# Recognising the strand edges of a Leptospiraceae glyoxalase-family protein

An exposed strand poses a double chemical problem: its backbone offers hydrogen bonds that demand precise alignment, while its side chains need partners of suitable shape and polarity. This site, on a glyoxalase/bleomycin resistance protein/dioxygenase from Leptospiraceae, combined such strands with an N-terminal tail and loops bearing both oily and acidic groups.

Target sequence: MVIIETLSHINIPAKNLQKAVEFYTQFLDFEVVEESANFAVVSFDNLQLRLDTTLEPYAKVPVLSFLLDVDDFTEALQEVEQNEVAIAKGPFEVEGGESVHVVDPNGNLVELYYRED

Starting binder, 77 residues: MILAEKQFKDYKLILERNEETGEVRAHLNFPKLKVSLFIPEAQVEKVAELLEAKDGKKKLVFTFNAELGGQLVSVVN

This is the structural model for those sequences.
Amino acid sequence: MVIIETLSHINIPAKNLQKAVEFYTQFLDFEVVEESANFAVVSFDNLQLRLDTTLEPYAKVPVLSFLLDVDDFTEALQEVEQNEVAIAKGPFEVEGGESVHVVDPNGNLVELYYRED
Amino acid sequence: MILAEKQFKDYKLILERNEETGEVRAHLNFPKLKVSLFIPEAQVEKVAELLEAKDGKKKLVFTFNAELGGQLVSVVN
């Protein structure tokens, strides 16, 4: 019988480890909590991402989808532009809001979305 | 449709199927951060069963798998 206490982490493809750390810490405000040659762990609000150099990066769906806490989705798009983050798709409408798929430095899709309650 | 959910100490995990698309997501609702993961159909039952476990000393790990187009779930100590 398997008994689950918590989520440990999410493994994310990061062949270029330094660039991945920069993206998640500078654009997405994660903090580095561990670094080694083959992986790094970044954390925000007890969510840990393990950036792993051995995983394949070419996904057709977002590896992560962040629900943004903003008053206006335009603010998120301005941050994407100011940080020179590449957009793969969008912005586009989703039910109750808007979404954009950005590309991290390793080619992973990361979704940023907004929903009006 | 909510397939399963579990409240952990500091966050909630909700496994939900979108009835329009059939896509399944795991929503991780932390106090200051909400993130979602795509769960491949082959993994849905395993994730749901793991969320129904009542007590534990084991931890979940999600790993993105490009061939499945979503997260594989595993368990660690």
């Amino acid at each position: 019988m398997v008994i689950i206490e918590t989520l440990s982490h999410i493994n994310i493809p990061a062949k270029n480890l330094q660039k991945a750390v920069e993206f998640y810490t500078q654009f997405l405000d994660f903090e580095v909590v561990e670094e080694s040659a083959n992986f790094a762990v970044v954390s925000f609000d007890n969510l840990q991402l393990r950036l792993d150099t051995t995983l394949e990066p070419y996904a057709k769906v977002p590896v992560l989808s962040f629900l943004l806490d903003v008053d206006d989705f335009t603010e998120a798009l301005q941050e994407v532009e100011q940080n020179e983050v590449a957009i793969a798709k969008g912005p586009f409408e989703v039910e109750g809001g808007e979404s954009v798929h950005v590309v991290d430095p390793n080619g992973n899709l990361v979704e940023l979305y907004y929903r009006e309650d | 449709m909510i397939l399963a959910e579990k409240q952990f100490k500091d966050y909630k995990l909700i496994l939900e199927r979108n009835e329009e698309t059939g896509e399944v997501r795991a929503h991780l609702n932390f106090p200051k951060l909400k993130v979602s993961l795509f769960i491949p159909e082959a993994q849905v039952e395993k994730v749901a069963e793991l969320l129904e476990a009542k007590d534990g000393k084991k931890k979940l790990v999600f790993t993105f798998n490009a061939e499945l187009g979503g997260q594989l779930v595993s368990v660690v100590n």

All structures and binding effects described here were computed rather than measured. Each mutant was compared with the parent sequence, meaning the best design up to that point. Mutations always refer to the binder.

## Phe38Leu, Lys58Arg and Phe62Val

The binder's strand residues Phe38 and Phe62 rested against target Val61/Pro62 and Leu7/Ile10, respectively; loop Lys58 paired with the target's tail. The mutations left the predicted hold about as it was, and the parent stayed. Each new residue kept only some of those contacts, but Val62 retained its backbone bonds, and new contacts from binder Phe64 and Asn65 may have compensated.

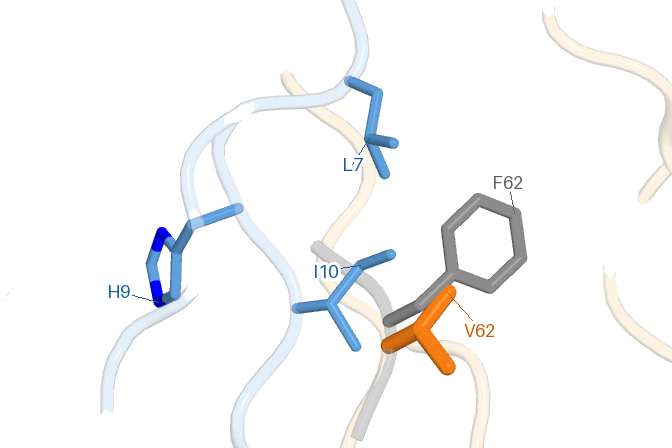
Phe62Val beside target Leu7, His9 and Ile10, with the old side chain gray, the new one orange and target residues blue. Each close-up shows one of several predicted models, with close polar atoms joined by dashes; the text counts only contacts that most of the models share.

## Lys6Arg

Lys6, in the binder's first strand, hydrogen-bonded to the backbone of target Ile4. The mutant's predicted affinity increased, making it the parent sequence. Arginine kept the bond and also lay against Ile4, suggesting that its broad guanidinium group covered the tail better.

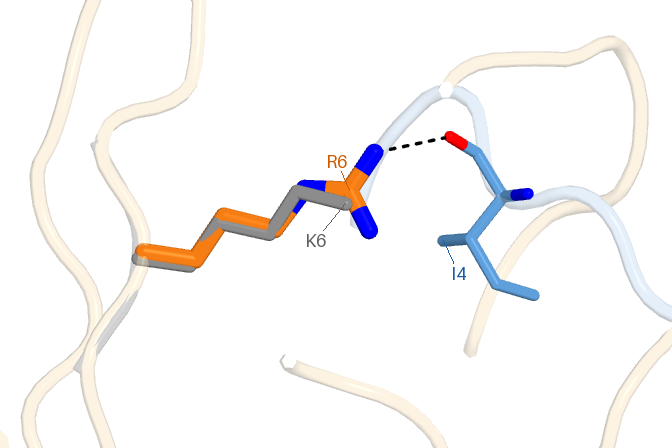
Lys6Arg beside target Ile4.

## Pro31Leu, Leu33Met and Lys54Arg

In the binder's loops, Pro31 touched target Asp45, Leu33 nestled among Phe44, Leu47 and Phe66, and Lys54 shared a backbone bond with Ile4. With these mutations, predicted affinity was lower. Leu31 and Met33 bonded to target Asp45, but Met33 exchanged Leu47 for Phe30, and binder positions 54 and 56 lost their bonds to the tail, a possible cause.

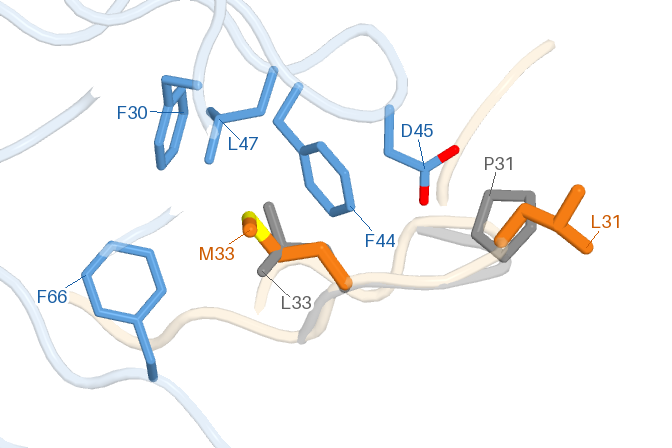
Leu33Met and Pro31Leu near target Phe44, Asp45, Leu47 and Phe66.

## Leu28Phe, Leu33Gln and Ala66Ile

Binder strand residue Leu28 met target Leu7, loop Ala66 met Tyr58, and Leu33 occupied the hydrophobic patch. This mutant's modelled affinity seemed far lower. Phe28 and Ile66 kept their partners, whereas Gln33 hydrogen-bonded to target Phe44's backbone and left Leu47 and Phe66. A polar amide probably suited that patch poorly.

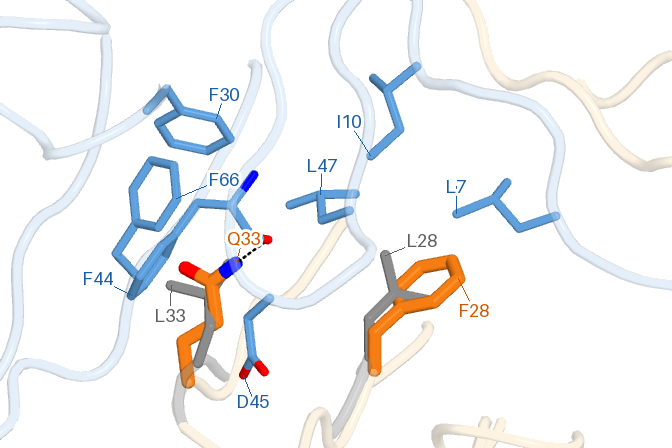
Leu33Gln and Leu28Phe near target Leu7, Phe44, Leu47 and Phe66.

## Phe62Trp

Binder Phe62 lay over target Leu7 and Ile10 while pairing with His9 and Asn11. After Phe62Trp, the modelled interface was plausibly less stable. Tryptophan lost Leu7, but so had the tolerated valine. Its bulk may additionally have displaced binder Phe8 and Tyr11, which both lost target Thr6.

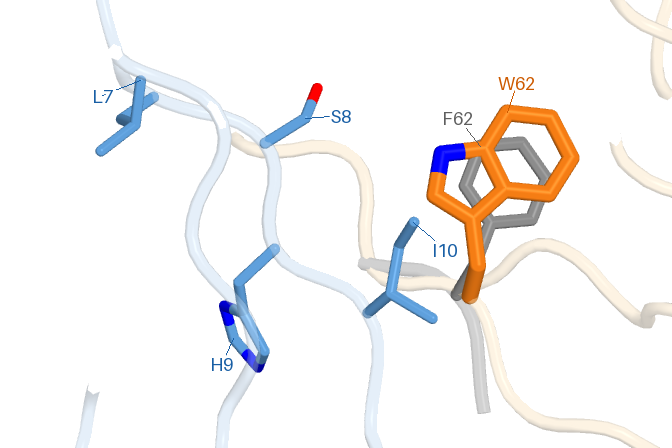
Phe62Trp beside target Leu7, Ser8, His9 and Ile10.

## Asp10Asn, Leu50Phe and Leu60Thr

Binder loop residue Asp10 grazed target Asn46, helical Leu50 covered Val2 and Ile4, and strand residue Leu60 covered Ile4 and Leu7. For this mutant, predicted binding was far lower. The binder shifted: Asn10 remained peripheral, Phe50 disengaged, and Thr60's backbone paired with target Ile4/Thr6 instead of Thr6/Ser8. Losing both leucines probably let the tail slip.

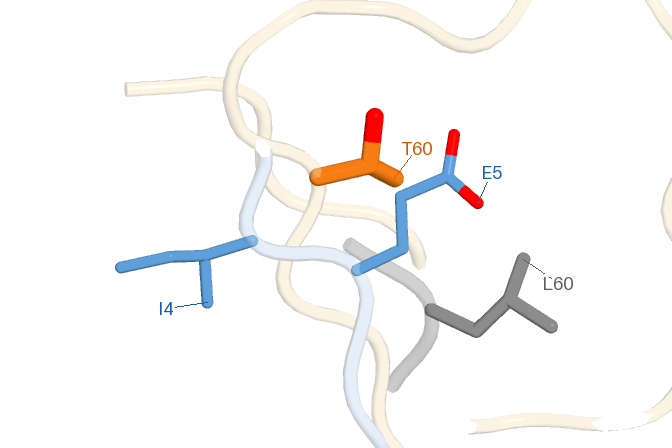
Leu60Thr near target Ile4 and Glu5, with the old binder laid onto the new pose.

## Leu28Arg, Leu50Asp and Lys57Tyr

Binder Leu28 and Leu50 adjoined the target's hydrophobic tail residues, while loop Lys57 brushed Ile3 and Glu5. These mutations left the predicted hold far looser. No reliable binding arrangement emerged, perhaps because charges had replaced two nonpolar contacts.

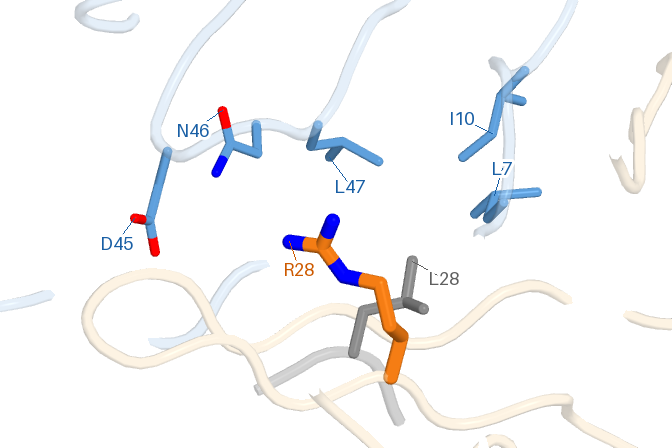
Leu28Arg near target Leu7, Ile10 and Leu47.

## Asp55Met

Binder loop residue Asp55 only skimmed target Ile3 and Ile4. The mutant's predicted affinity decreased sharply. Methionine reached target Glu5, which did not explain the loss; aspartate may have supported the loop's shape.

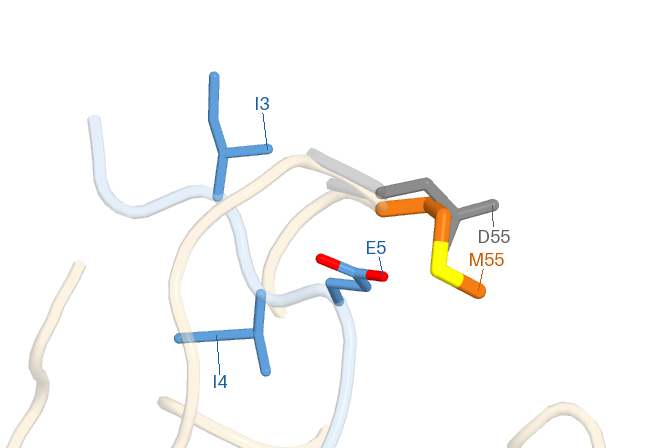
Asp55Met beside target Ile3, Ile4 and Glu5.

## Arg6Phe, Phe8Arg and Val35Pro

Binder Arg6 bonded to target Ile4, loop Phe8 lay along residues 4–6, and strand residue Val35 touched Leu47, Leu64 and Phe66. Once these mutations were present, expected affinity was lower. Phe6 offered only packing, Arg8 only hydrogen bonds, and Pro35 lost target Leu64. Proline, lacking an amide hydrogen, may also have strained the strand.

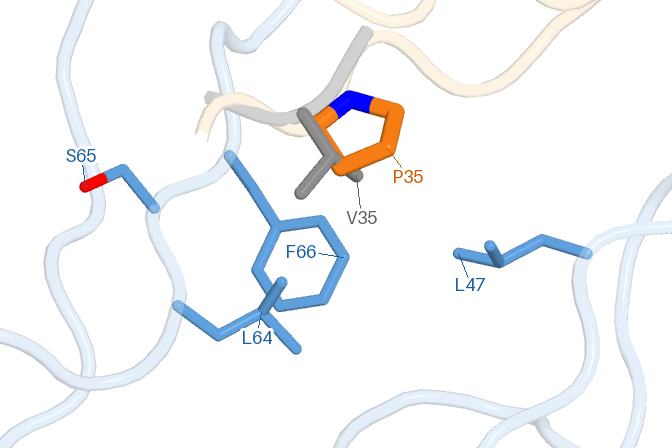
Val35Pro near target Leu47, Leu64, Ser65 and Phe66.

## Leu33Ile, Ser36Leu and Phe38Met

Binder Leu33 filled the hydrophobic patch; in the following strand, Ser36 paired with target Ser65 and Phe38 touched Val61 and Pro62. Predicted affinity appeared about the same, so the parent stayed. Ile33 kept the patch and added target Phe30, Leu36 preserved backbone pairing, and Met38 disengaged, suggesting that position 38 was dispensable here.

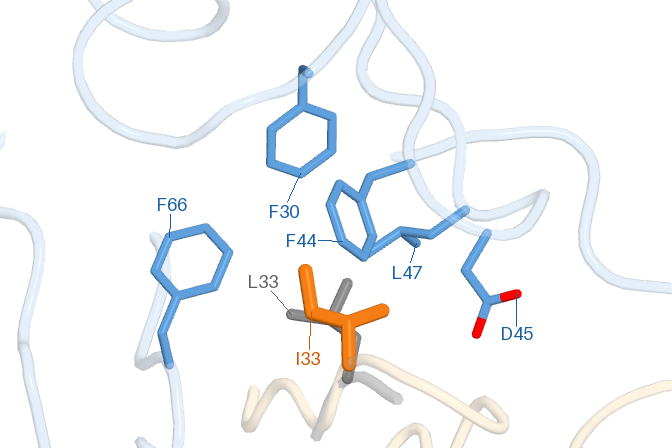
Leu33Ile among target Phe30, Phe44, Leu47 and Phe66.

## Phe8Asn, Arg25Leu and Val75Phe

Binder Phe8 and strand residue Val75 flanked the target's tail, while strand residue Arg25 bonded to Ser65 and formed a salt bridge with Glu111. The resulting modelled interface was plausibly far less stable. Phe75 kept its partners, but Asn8 traded packing for hydrogen bonds and Leu25 lost its contacts; either could have been costly.

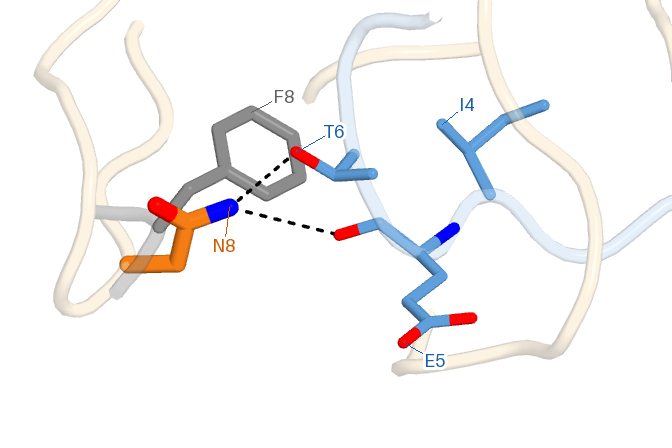
Phe8Asn beside target Ile4, Glu5 and Thr6.

## Asp10Asn, Gly56Ser and Val61Thr

Binder Asp10 skirted target Asn46, loop Gly56 paired with Ile4, and strand residue Val61 touched His9. For this combination, computed binding was lower. Asn10 and Thr61 changed little. Ser56 bonded to target Ile3 instead, and binder Lys54 lost its Ile4 bond, suggesting that the loop needed glycine's flexibility.

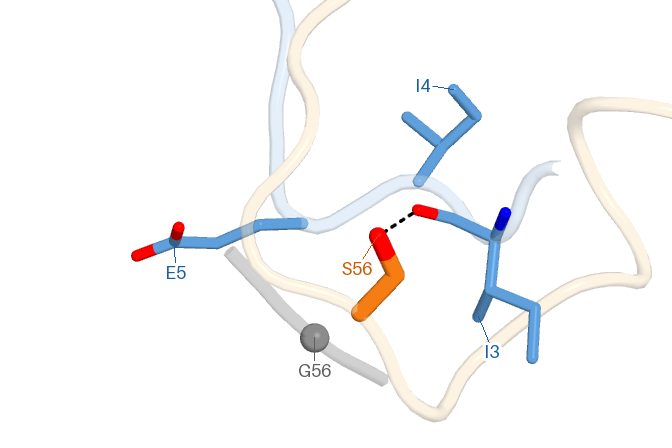
Gly56Ser beside target Ile3, Ile4 and Glu5.

## Asp55Gln, Gly56Ala and Phe62Leu

Binder Asp55 and Gly56 bordered the target's tail, and Phe62 covered Leu7 and Ile10. The mutations left the modelled hold much looser. Gln55 and Ala56 merely grazed the tail, and Leu62 kept only backbone bonds. Loop distortion and lost hydrophobic cover probably combined.

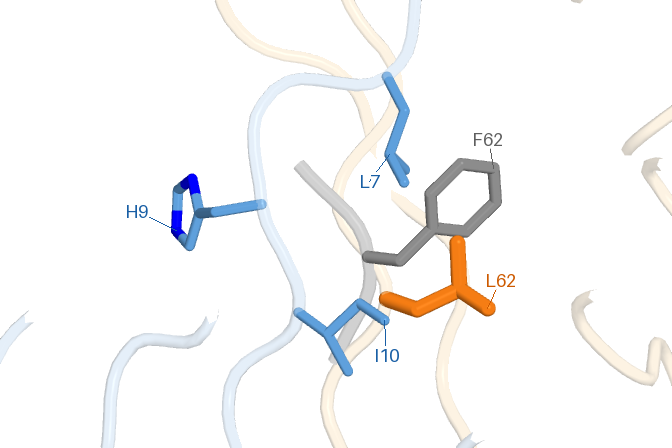
Phe62Leu beside target Leu7, His9 and Ile10.

## Ser36Ala, Thr63Ser and Val75Ser

In the binder's strands, Ser36 paired with target Ser65, Thr63 engaged Asn11 and Leu55, and Val75 touched Val2 and Ile4. Predicted affinity decreased greatly. The complex could not be modelled dependably; removing two β-branched residues may have weakened both sheet and packing.

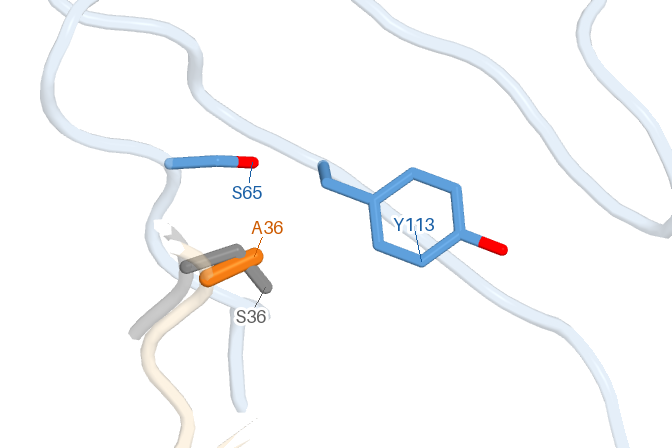
Ser36Ala near target Ser65 and Tyr113.

## Leu37Met, Ala53Arg and Lys59Tyr

Binder strand residues Leu37 and Lys59 met target Ile10 and Thr6/Ser8, respectively; loop Ala53 brushed Val2 and Ile4. Once these mutations were in, expected affinity was far lower. The binder's placement became uncertain, leaving the cause unresolved, although larger residues might have crowded the tail.

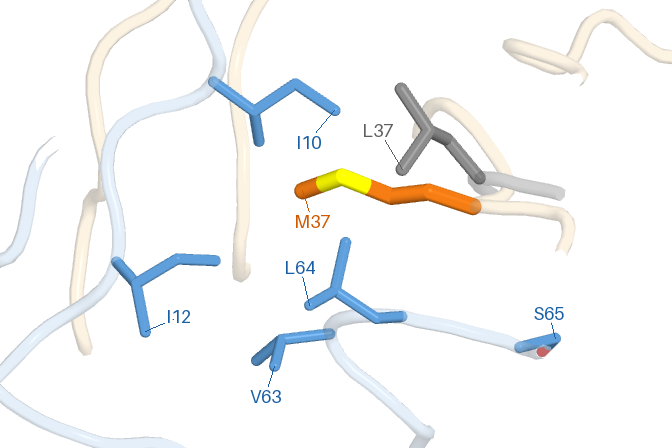
Leu37Met near target Ile10 and Leu64, with the mutant laid onto the earlier design's pose.

## Glu20Lys, Asn65Asp and Leu72Val

Binder loop residue Glu20 and strand residues Asn65 and Leu72 lacked steady contacts, though Glu20 had started near the like-charged target Glu95. Predicted affinity appeared higher, and this mutant became the parent. Lys20 touched target Glu95, while Asp65 and Val72 remained unengaged. Binder Glu16 gained a salt bridge to target Arg115, and binder Arg25 and Ser36 reached target Tyr113. Relieved repulsion was a plausible, unisolated contributor.

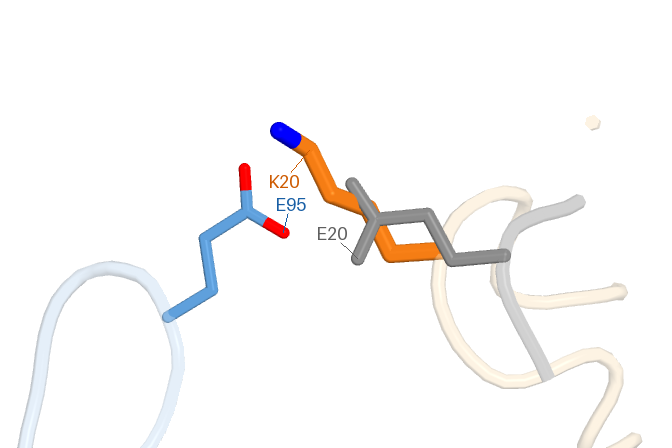
Glu20Lys beside target Glu95.

## Phe8Val, Leu50Asn and Asp55Glu

Binder Phe8 and Leu50 lay against the target's tail, with Asp55 at its margin. The modelled interface after mutation was plausibly far less stable. None of the replacements held a steady contact, and the salt bridge to target Arg115 vanished. Smaller or more polar side chains at 8 and 50 probably released the tail.

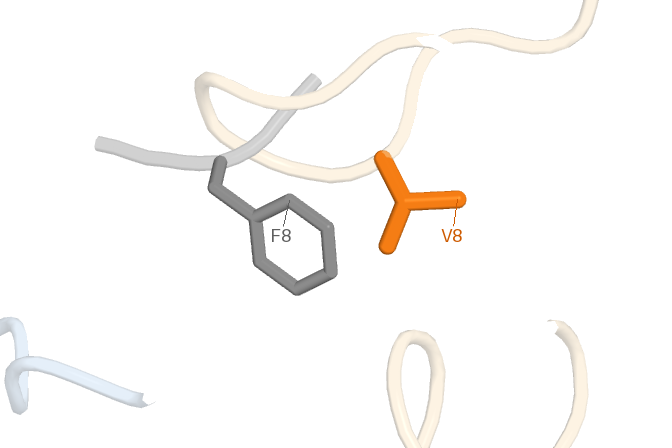
Phe8Val, with the old binder laid onto the new pose and no target residue close enough to draw.

## Tyr11Phe, Pro31Lys and Phe64Pro

Binder loop residue Tyr11 hydrogen-bonded to target Thr6 and Leu7, Pro31 grazed Asp45, and strand residue Phe64 touched Tyr58, Val61 and Val63. For this mutant, predicted binding was higher, and it became the parent. Phe11 kept its packing against target Leu7 without hydrogen bonds, Lys31's backbone bonded to Asp45, and Pro64 fitted against Asn11, Pro13 and Val63. Closer fit may have helped, but no mutation could be credited alone.

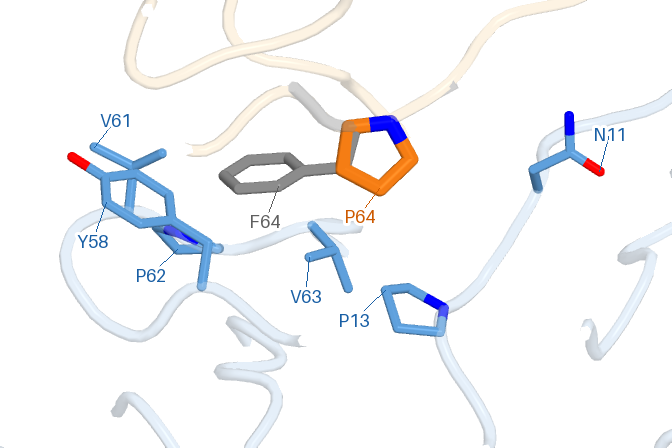
Phe64Pro near target Asn11, Pro13, Tyr58 and Val63.

## What the site asked of a binder

The best design carried Lys6Arg, Tyr11Phe, Glu20Lys, Pro31Lys, Phe64Pro, Asn65Asp and Leu72Val. It was predicted to bind far better than the starting binder, through a confidently modelled interface.

Final sequence: MILAERQFKDFKLILERNEKTGEVRAHLNFKKLKVSLFIPEAQVEKVAELLEAKDGKKKLVFTPDAELGGQVVSVVN

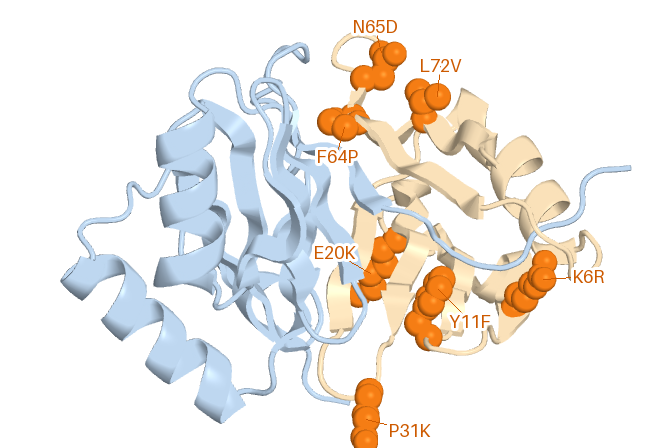
The final complex, with the target pale blue, the binder pale orange and side chains differing from the start as orange spheres.

The predictions favored backbone pairing of binder residues 54–62 with target residues 3–11, and of binder 34 and 36 with target Leu67 and Ser65. They favored Arg6 and hydrophobic Phe8, Leu50, Leu60, Phe62 and Val75 around the target's tail, supported by the binder's Asp55–Gly56 loop. The target's Phe44/Leu47/Phe66 patch suited branched aliphatic residues at binder positions 33 and 35. Charges were best complemented, with binder Lys20, Arg25 and Glu16 facing target Glu95, Glu111 and Arg115.

The predictions disfavored polar replacements at hydrophobic contacts, tryptophan at binder position 62, and changes at 55 or 56. Only Lys6Arg, Phe62Trp and Asp55Met were examined singly, so the other preferences remained inferences from combined mutations and modelled contacts.